Mutating a minibinder against a bacterial BolA protein

Our target is a BolA family transcriptional regulator from bacteria.

Target sequence: MTAQSQATKTAIERKIKTDLDAIHVEVEDDSWKHAGHAGAVAGGGHFTLVVVSPKFEGLNPLDRRRLVFSILQSEMQGEIHALTVRTLSPSEWTP

Starting binder: DTFEADPNGWLVLRSEVRDKNGRLTTIDKFARYDPNMSESGVLVLTDDGVPVRITKREIERGDFSRFFAELRRQGVDFASPDFPFDAFEVPANQ

Predicted complex (target, then binder):
């Protein structure tokens, strides 16, 4: 994991935890899974995000996606090249 | 499962997955693309390294039936959290 990738991971974790009052956040740098053919062209980070947040209660999947996208807008315009997101409410989550 | 092209430059693949307890959840996968891409479109990588092309015309029309058919033909589990969804522009000399 590069220093730039680590900084991006930390920023995602912080923003998601704070802005969504998340009770659980997982962020992984998956750039190694994408390295084959797209890595040279893309150059950016590939991340997987799992978020459990009370703010997702009552929101359909599209609205959850829009909320995550709005929170991470600067990262999505910069360091994130591919992102996998799983969103859960606390009632949906079994730790 | 759905697939769409966000005008802000993201391809979005939405899938439903079952966890080990049988509960359905939704996963969204985002891959960057250039909306001003050439007519050749983008290549989406698969686990086995055989990319699947999506043309600019397919993106503009929102018709991804051929893309999904090819993923199924290759046996790709595109709903898996481990599927490394990503895209890149078709090089000009391809």
């Amino acid at each position: 994991m590069t220093a730039q990738s680590q900084a991006t991971k930390t920023a995602i974790e912080r923003k998601i935890k704070t802005d969504l009052d998340a009770i659980h956040v997982e962020v992984e740098d998956d750039s190694w899974k994408h390295a084959g053919h797209a890595g040279a062209v893309a150059g950016g980070g590939h991340f997987t995000l799992v978020v459990v947040s009370p703010k997702f209660e009552g929101l359909n999947p599209l609205d959850r996606r829009r909320l995550v996208f709005s929170i991470l807008q600067s990262e999505m315009q910069g360091e994130i090249h591919a992102l996998t997101v799983r969103t859960l409410s606390p009632s949906e989550w079994t730790p | 499962d759905t697939f769409e092209a966000d005008p802000n430059g993201w391809l979005v693949l939405r899938s439903e997955v079952r966890d080990k307890n049988g509960r359905l959840t939704t996963i969204d996968k985002f891959a960057r693309y250039d909306p001003n891409m050439s007519e050749s479109g983008v290549l989406v990588l698969t686990d086995d390294g055989v990319p699947v092309r999506i043309t600019k015309r397919e993106i503009e029309r929102g018709d991804f039936s051929r893309f999904f058919a090819e993923l199924r033909r290759q046996g790709v589990d595109f709903a898996s959290p481990d599927f490394p969804f990503d895209a890149f522009e078709v090089p000009a000399n391809q």

Every structure and binding outcome here is predicted by computation, and none is measured.

We begin with Glu39Pro in the binder, which leaves predicted binding about the same. This loop position makes no steady contact with the target as either residue. The starting design remains our reference, the best design so far.

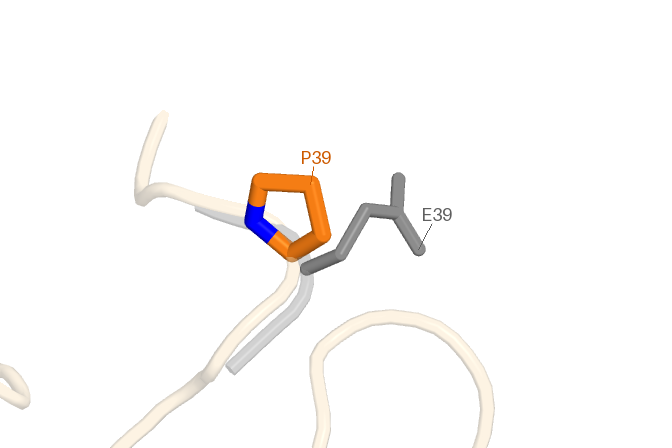
Glu39Pro has no target residue near enough to draw; close-ups show old side chains in gray, new ones in orange and target residues in blue. Only one of the repeated predictions is pictured each time, with dashes for its possible hydrogen bonds; the text goes by what most predictions agree on, which may be fewer bonds.

Thr26Gly is predicted to impair binding severely. The threonine sits in the binder's third strand, against the target's Pro61, and without it no reliable complex emerges. Glycine probably both gives up that packing and loosens the strand.

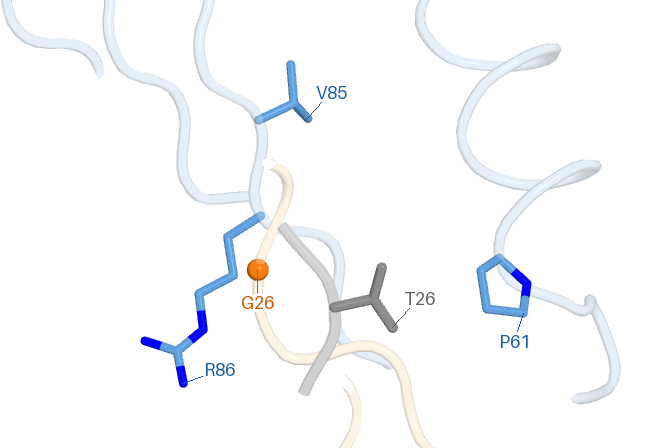
Thr26Gly, laid onto the reference pose, with target Pro61, Val85 and Arg86.

Asp28Glu/Phe30Met/Pro84Ala is predicted to improve binding. The binder's positions 28 and 30 hydrogen bond through their backbones to target Val85 and Leu83, pairing strand with strand. Both bonds survive, and the longer Glu28 adds a salt bridge to target Arg65. Flexible Met30 trades target Met76 for Phe69, while Ala84 keeps target His34 but loses Lys33. The salt bridge is a plausible contributor, though no mutation is tested alone. This mutant becomes the reference.

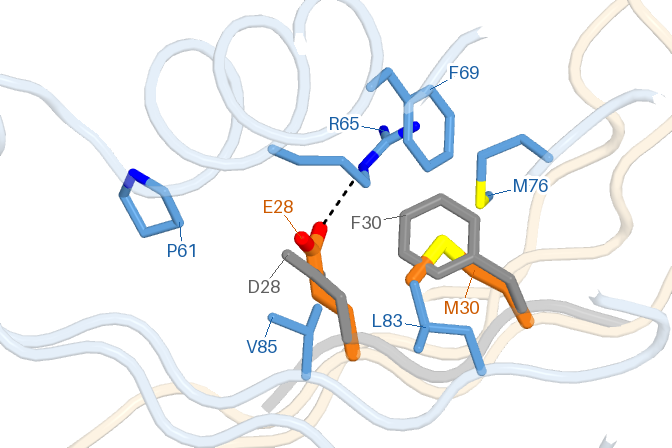
Phe30Met and Asp28Glu, with target Pro61, Arg65, Phe69, Met76, Leu83 and Val85.

With Val12Ala/Arg32Tyr/Asp47Leu/Asp86Gln, we expect binding to be greatly impaired. In the reference, Val12 rests against target Arg65, Arg32 engages target Ile80 and His81, and Asp86 hydrogen bonds to target His34 and His46. The mutant has no dependable pose, so we cannot say which loss matters.

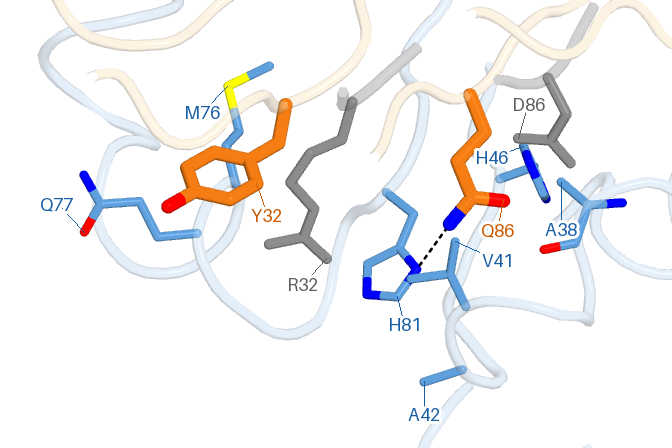
Asp86Gln and Arg32Tyr, with target residues including His46, Met76 and His81.

Leu45Phe makes little difference to predicted binding. This side chain on the fourth strand swaps contact with target His37 for Ala38, apparently an even exchange, and we keep leucine.

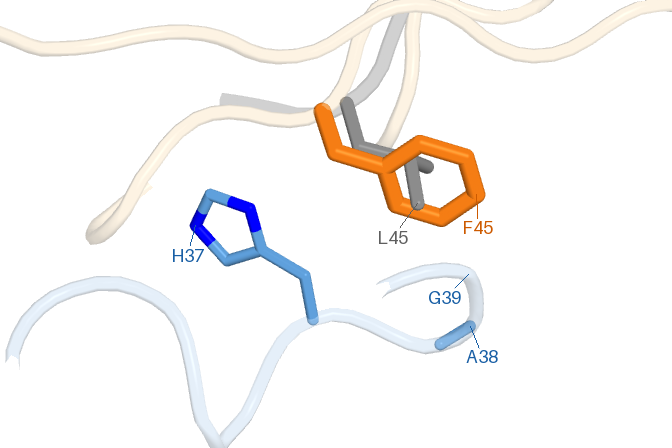
Leu45Phe, with target His37, Ala38 and Gly39.

Predicted binding also holds level with Arg32Lys. Lysine preserves the positive charge, the packing on target His81 and the backbone bond to it. Its other hydrogen bond simply moves from the backbone of target Ile80 to that of Met76. The reference stands.

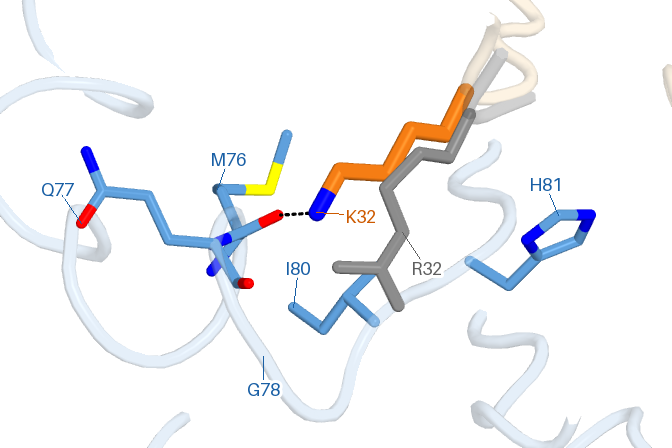
Arg32Lys, with target Met76, Gln77, Gly78, Ile80 and His81.

Glu28Gln/Lys29Ala/Arg32Glu/Asp47Glu is predicted to impair binding sharply, and yields no trustworthy complex. Neutral Gln28 cannot form the salt bridge to target Arg65, and Ala29 removes most of a side chain that lay on target Thr84. Glu32 cannot donate a side-chain hydrogen bond to the target's backbone as arginine did. Any of these could contribute.

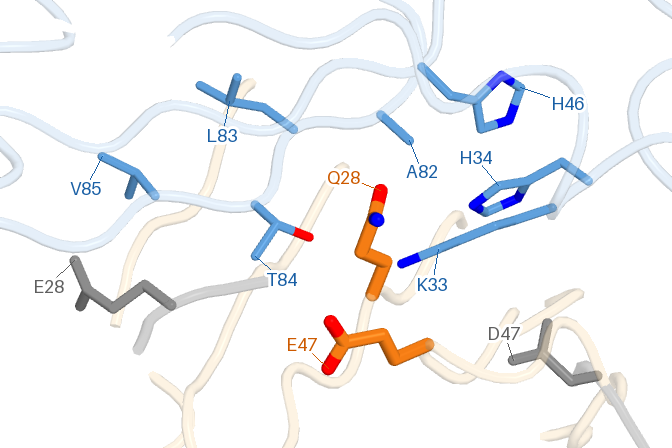
Glu28Gln and Asp47Glu, laid onto the reference pose, with target residues including Lys33, His34, Thr84 and Val85.

For Arg23Lys/Phe85Trp/Asp86Arg, the prediction is impaired binding. Lys23 retains arginine's bonds to the backbone of target Ser91 and Glu92, and the binder's position 85 stays marginal. The main shift is at its position 86, where arginine abandons target His34 and His46 for Val41, Gly44 and His81. Those histidines may prefer a short, acidic partner.

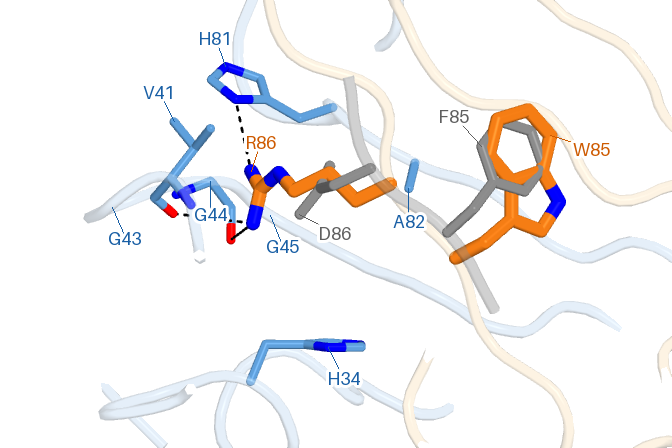
Asp86Arg and Phe85Trp, with target residues including His34, Val41, Gly44 and His81.

Arg32Ser leaves predicted binding essentially unchanged. Serine loses the bond to target Ile80, but keeps the backbone pairing with His81 and makes another hydrogen bond to that residue. So neither length nor charge seems required here. We stay with arginine.

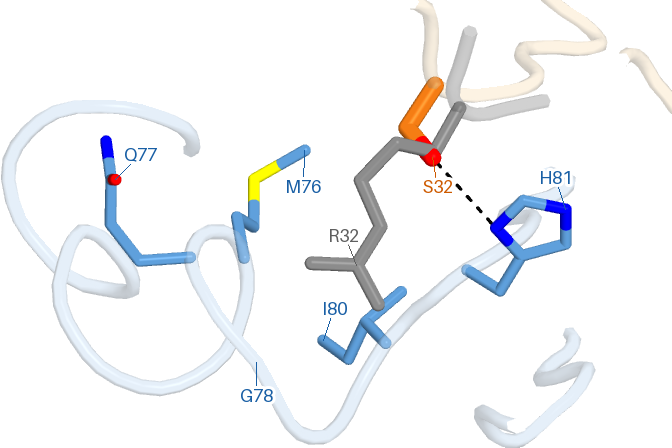
Arg32Ser, with target Met76, Gln77, Gly78, Ile80 and His81.

Trimming side chains in Val17Ala/Ile27Gly/Phe88Val is predicted to impair binding. The binder's position 17 only grazes target Arg86 either way. Gly27, however, gives up isoleucine's packing on target Thr84 and Arg86, and Val88 no longer reaches target Val41. Lost packing and a floppier third strand could both be responsible.

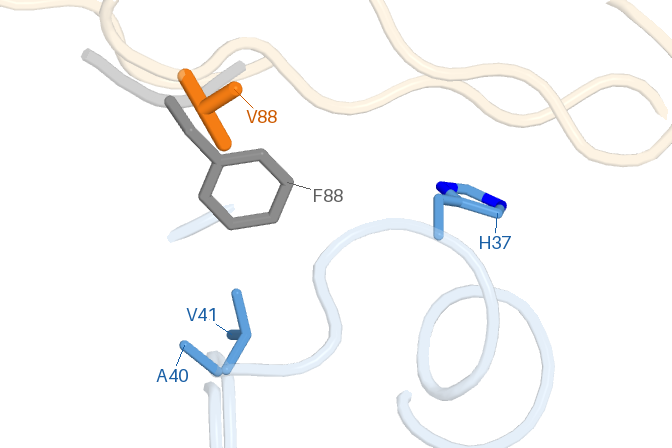
Phe88Val, with target His37, Ala40 and Val41.

Thr46Ser/Phe85His/Asp86Trp/Phe88Gln is also expected to impair binding. The first two positions hardly meet the target. Trp86 lies against target Ala82 in place of aspartate's bonds to His34 and His46, and Gln88 loses target Val41. Again the histidine bonds are suspects, though they do not go alone.

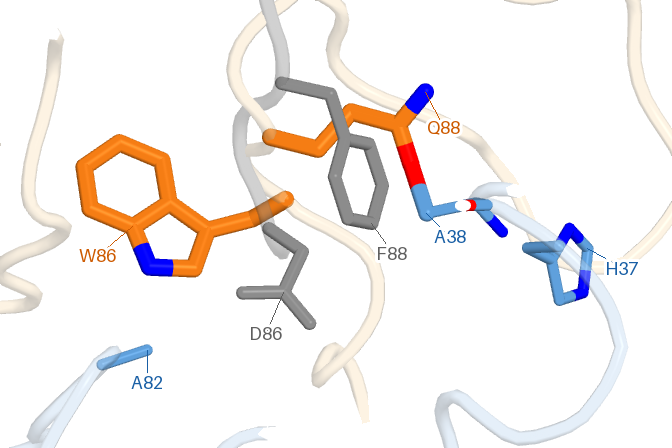
Asp86Trp and Phe88Gln, with the old binder laid onto the new pose beside target His37, Ala38 and Ala82.

A large impairment of binding is predicted for Trp10Met/Ile27Trp/Ala84Leu/Asp86Ala. Trp27 spreads onto target Thr48 and Val50, and Leu84 reaches target Asp30, Lys33 and His46. But Ala86 loses the histidine bonds, Met10 exchanges target Ile80 and His81 for Phe69, and the binder's Thr26 leaves target Pro61. The added bulk may push the binder out of place, so wider contact need not mean a better fit.

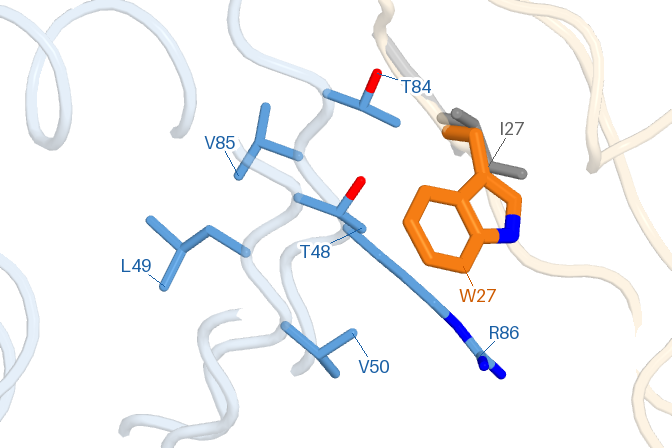
Ile27Trp, with target Thr48, Leu49, Val50, Thr84, Val85 and Arg86.

Ala87Gly, on its own, is predicted to impair binding. Both residues only brush target His81, so the contacts offer no explanation. Glycine may destabilize the binder's sixth strand, which carries Asp86.

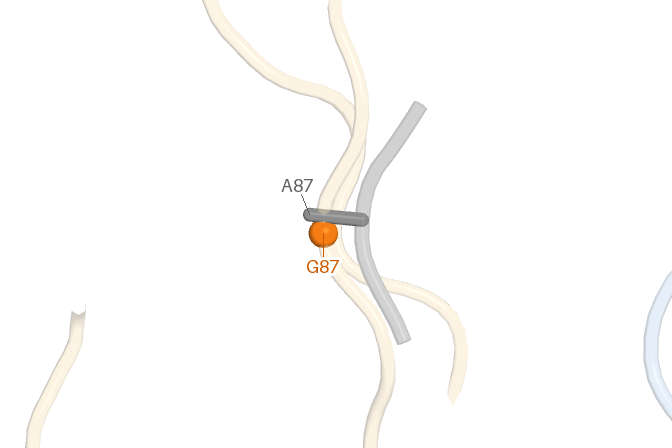
Ala87Gly, with no target residue close enough to draw.

Next is Trp10Phe, which is predicted to improve binding. Tryptophan, on the second strand, lay against target Met76, Ile80 and His81. Phenylalanine keeps Met76 and meets Phe69, and the binder's Asp6 and Asn8 now settle on Phe69 too. The smaller ring seems to let the binder close around this hydrophobic patch. Met10 touched the same pair, but its accompanying mutations prevent a fair comparison. This mutant is our new reference.

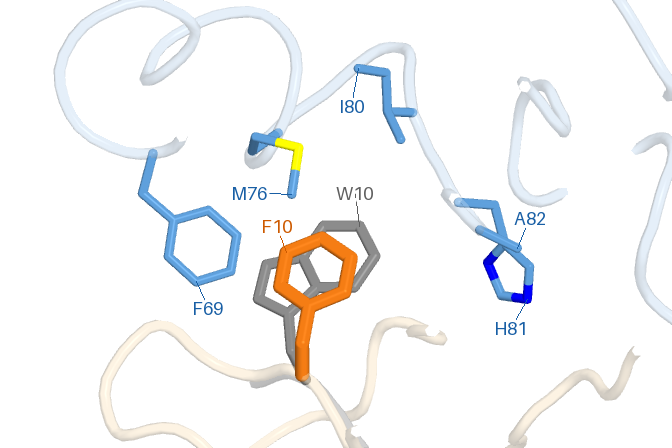
Trp10Phe, with target Phe69, Met76, Ile80, His81 and Ala82.

Improved binding is predicted for Ala31Val/Glu39Pro/Ala87Val/Phe88Glu as well. Val31 packs against target His81, which alanine scarcely reached, and the binder's Met30 regains the contact with target Leu83 that it lost with Trp10Phe. Pro39 and Val87 make no steady contact, and Glu88 gives up packing on target Gly39. Valine suits strands and might firm up the binder, but we cannot apportion the credit. All four mutations enter the reference.

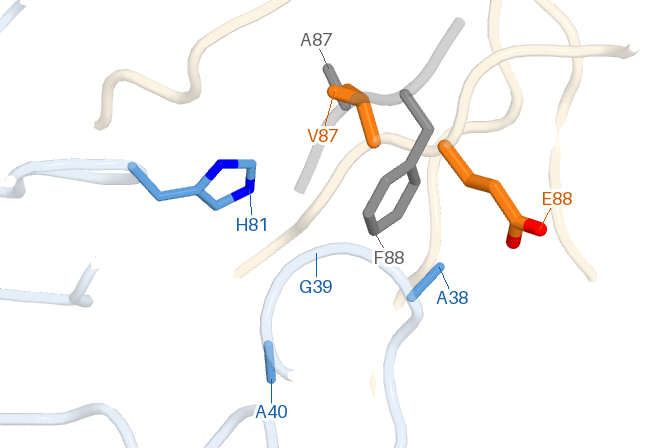
Phe88Glu and Ala87Val, with target Ala38, Gly39, Ala40 and His81.

Lys20Gln/Thr26Asp/Met30Tyr is predicted to impair binding heavily. Gln20 loses only a glancing contact with target Thr94, Asp26 still meets target Pro61, and Tyr30 adds target Met76. Meanwhile, the binder's Asp6 loses its salt bridge to target Arg65, and its Val12 loses contact there too. Tyrosine may crowd this site, or aspartate may be a poor match for a strand position facing nonpolar proline.

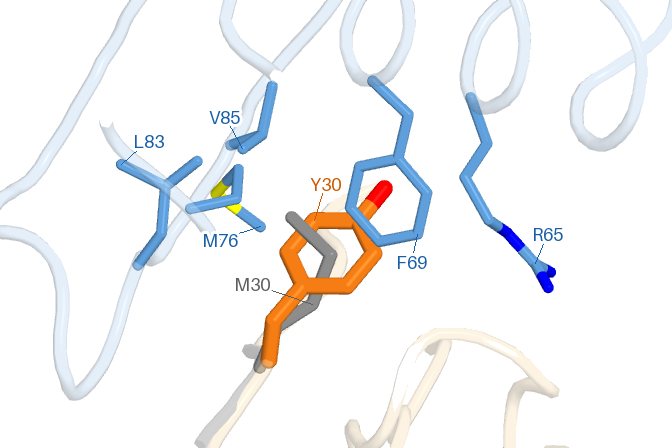
Met30Tyr, with target Arg65, Phe69, Met76, Leu83 and Val85.

With Glu4Leu/Lys20Arg/Asn21Asp/Glu28Asn, binding is predicted to be impaired. Asp21 keeps the hydrogen bond to target Thr94, while Arg20 makes no steady contact. Leu4 and Asn28 each forfeit a salt bridge to target Arg65, which is the likeliest explanation, since the backbone bond at position 28 survives.

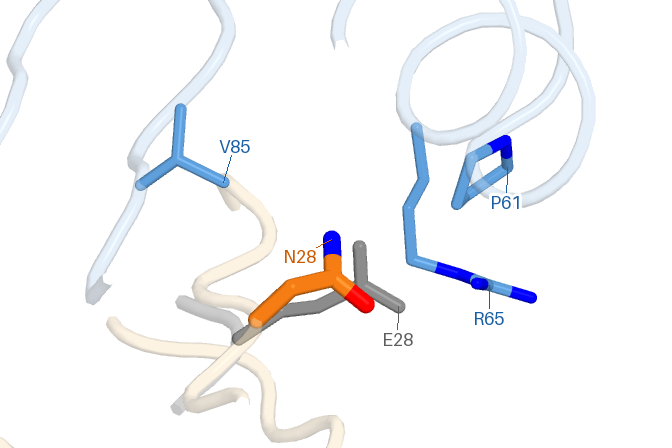
Glu28Asn, with target Pro61, Arg65 and Val85.

The best design overall is therefore our standing reference, carrying Trp10Phe/Asp28Glu/Phe30Met/Ala31Val/Glu39Pro/Pro84Ala/Ala87Val/Phe88Glu. It is predicted to bind far better than the starting design, with a confidently modelled interface.

Final binder: DTFEADPNGFLVLRSEVRDKNGRLTTIEKMVRYDPNMSPSGVLVLTDDGVPVRITKREIERGDFSRFFAELRRQGVDFASPDFAFDVEEVPANQ

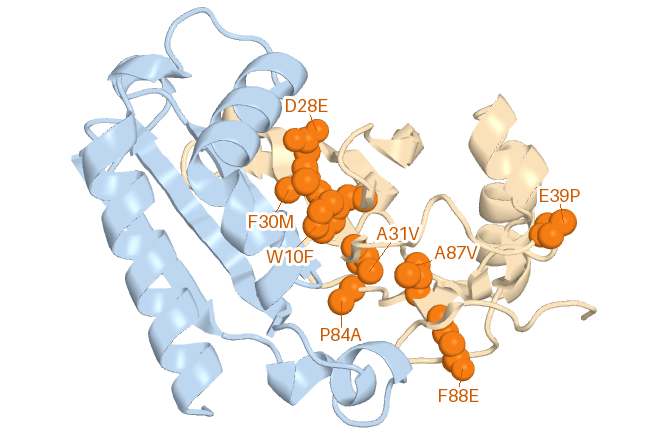
The final complex, with the target in pale blue, the binder in pale orange and side chains that differ from the start as orange spheres.

So what does this target want? The predictions favor a binder strand that pairs through positions 28, 30 and 32 with the target's His81, Leu83 and Val85. Along that strand, they favor threonine at 26, against target Pro61, and branched hydrophobic residues at 27 and 31, while 32 accepts arginine, lysine or serine. They favor acids at binder positions 4, 6 and 28 around target Arg65, phenylalanine at 10 and methionine at 30 against target Phe69, and aspartate at 86 among the target's histidines. Of these preferences, only those at 10, 26 and 32 rest on single mutations.

The predictions disfavor glycine in the binder's strands. More tentatively, they argue against removing the acids that face target Arg65, replacing the binder's Asp86, or putting tryptophan at 27 or tyrosine at 30.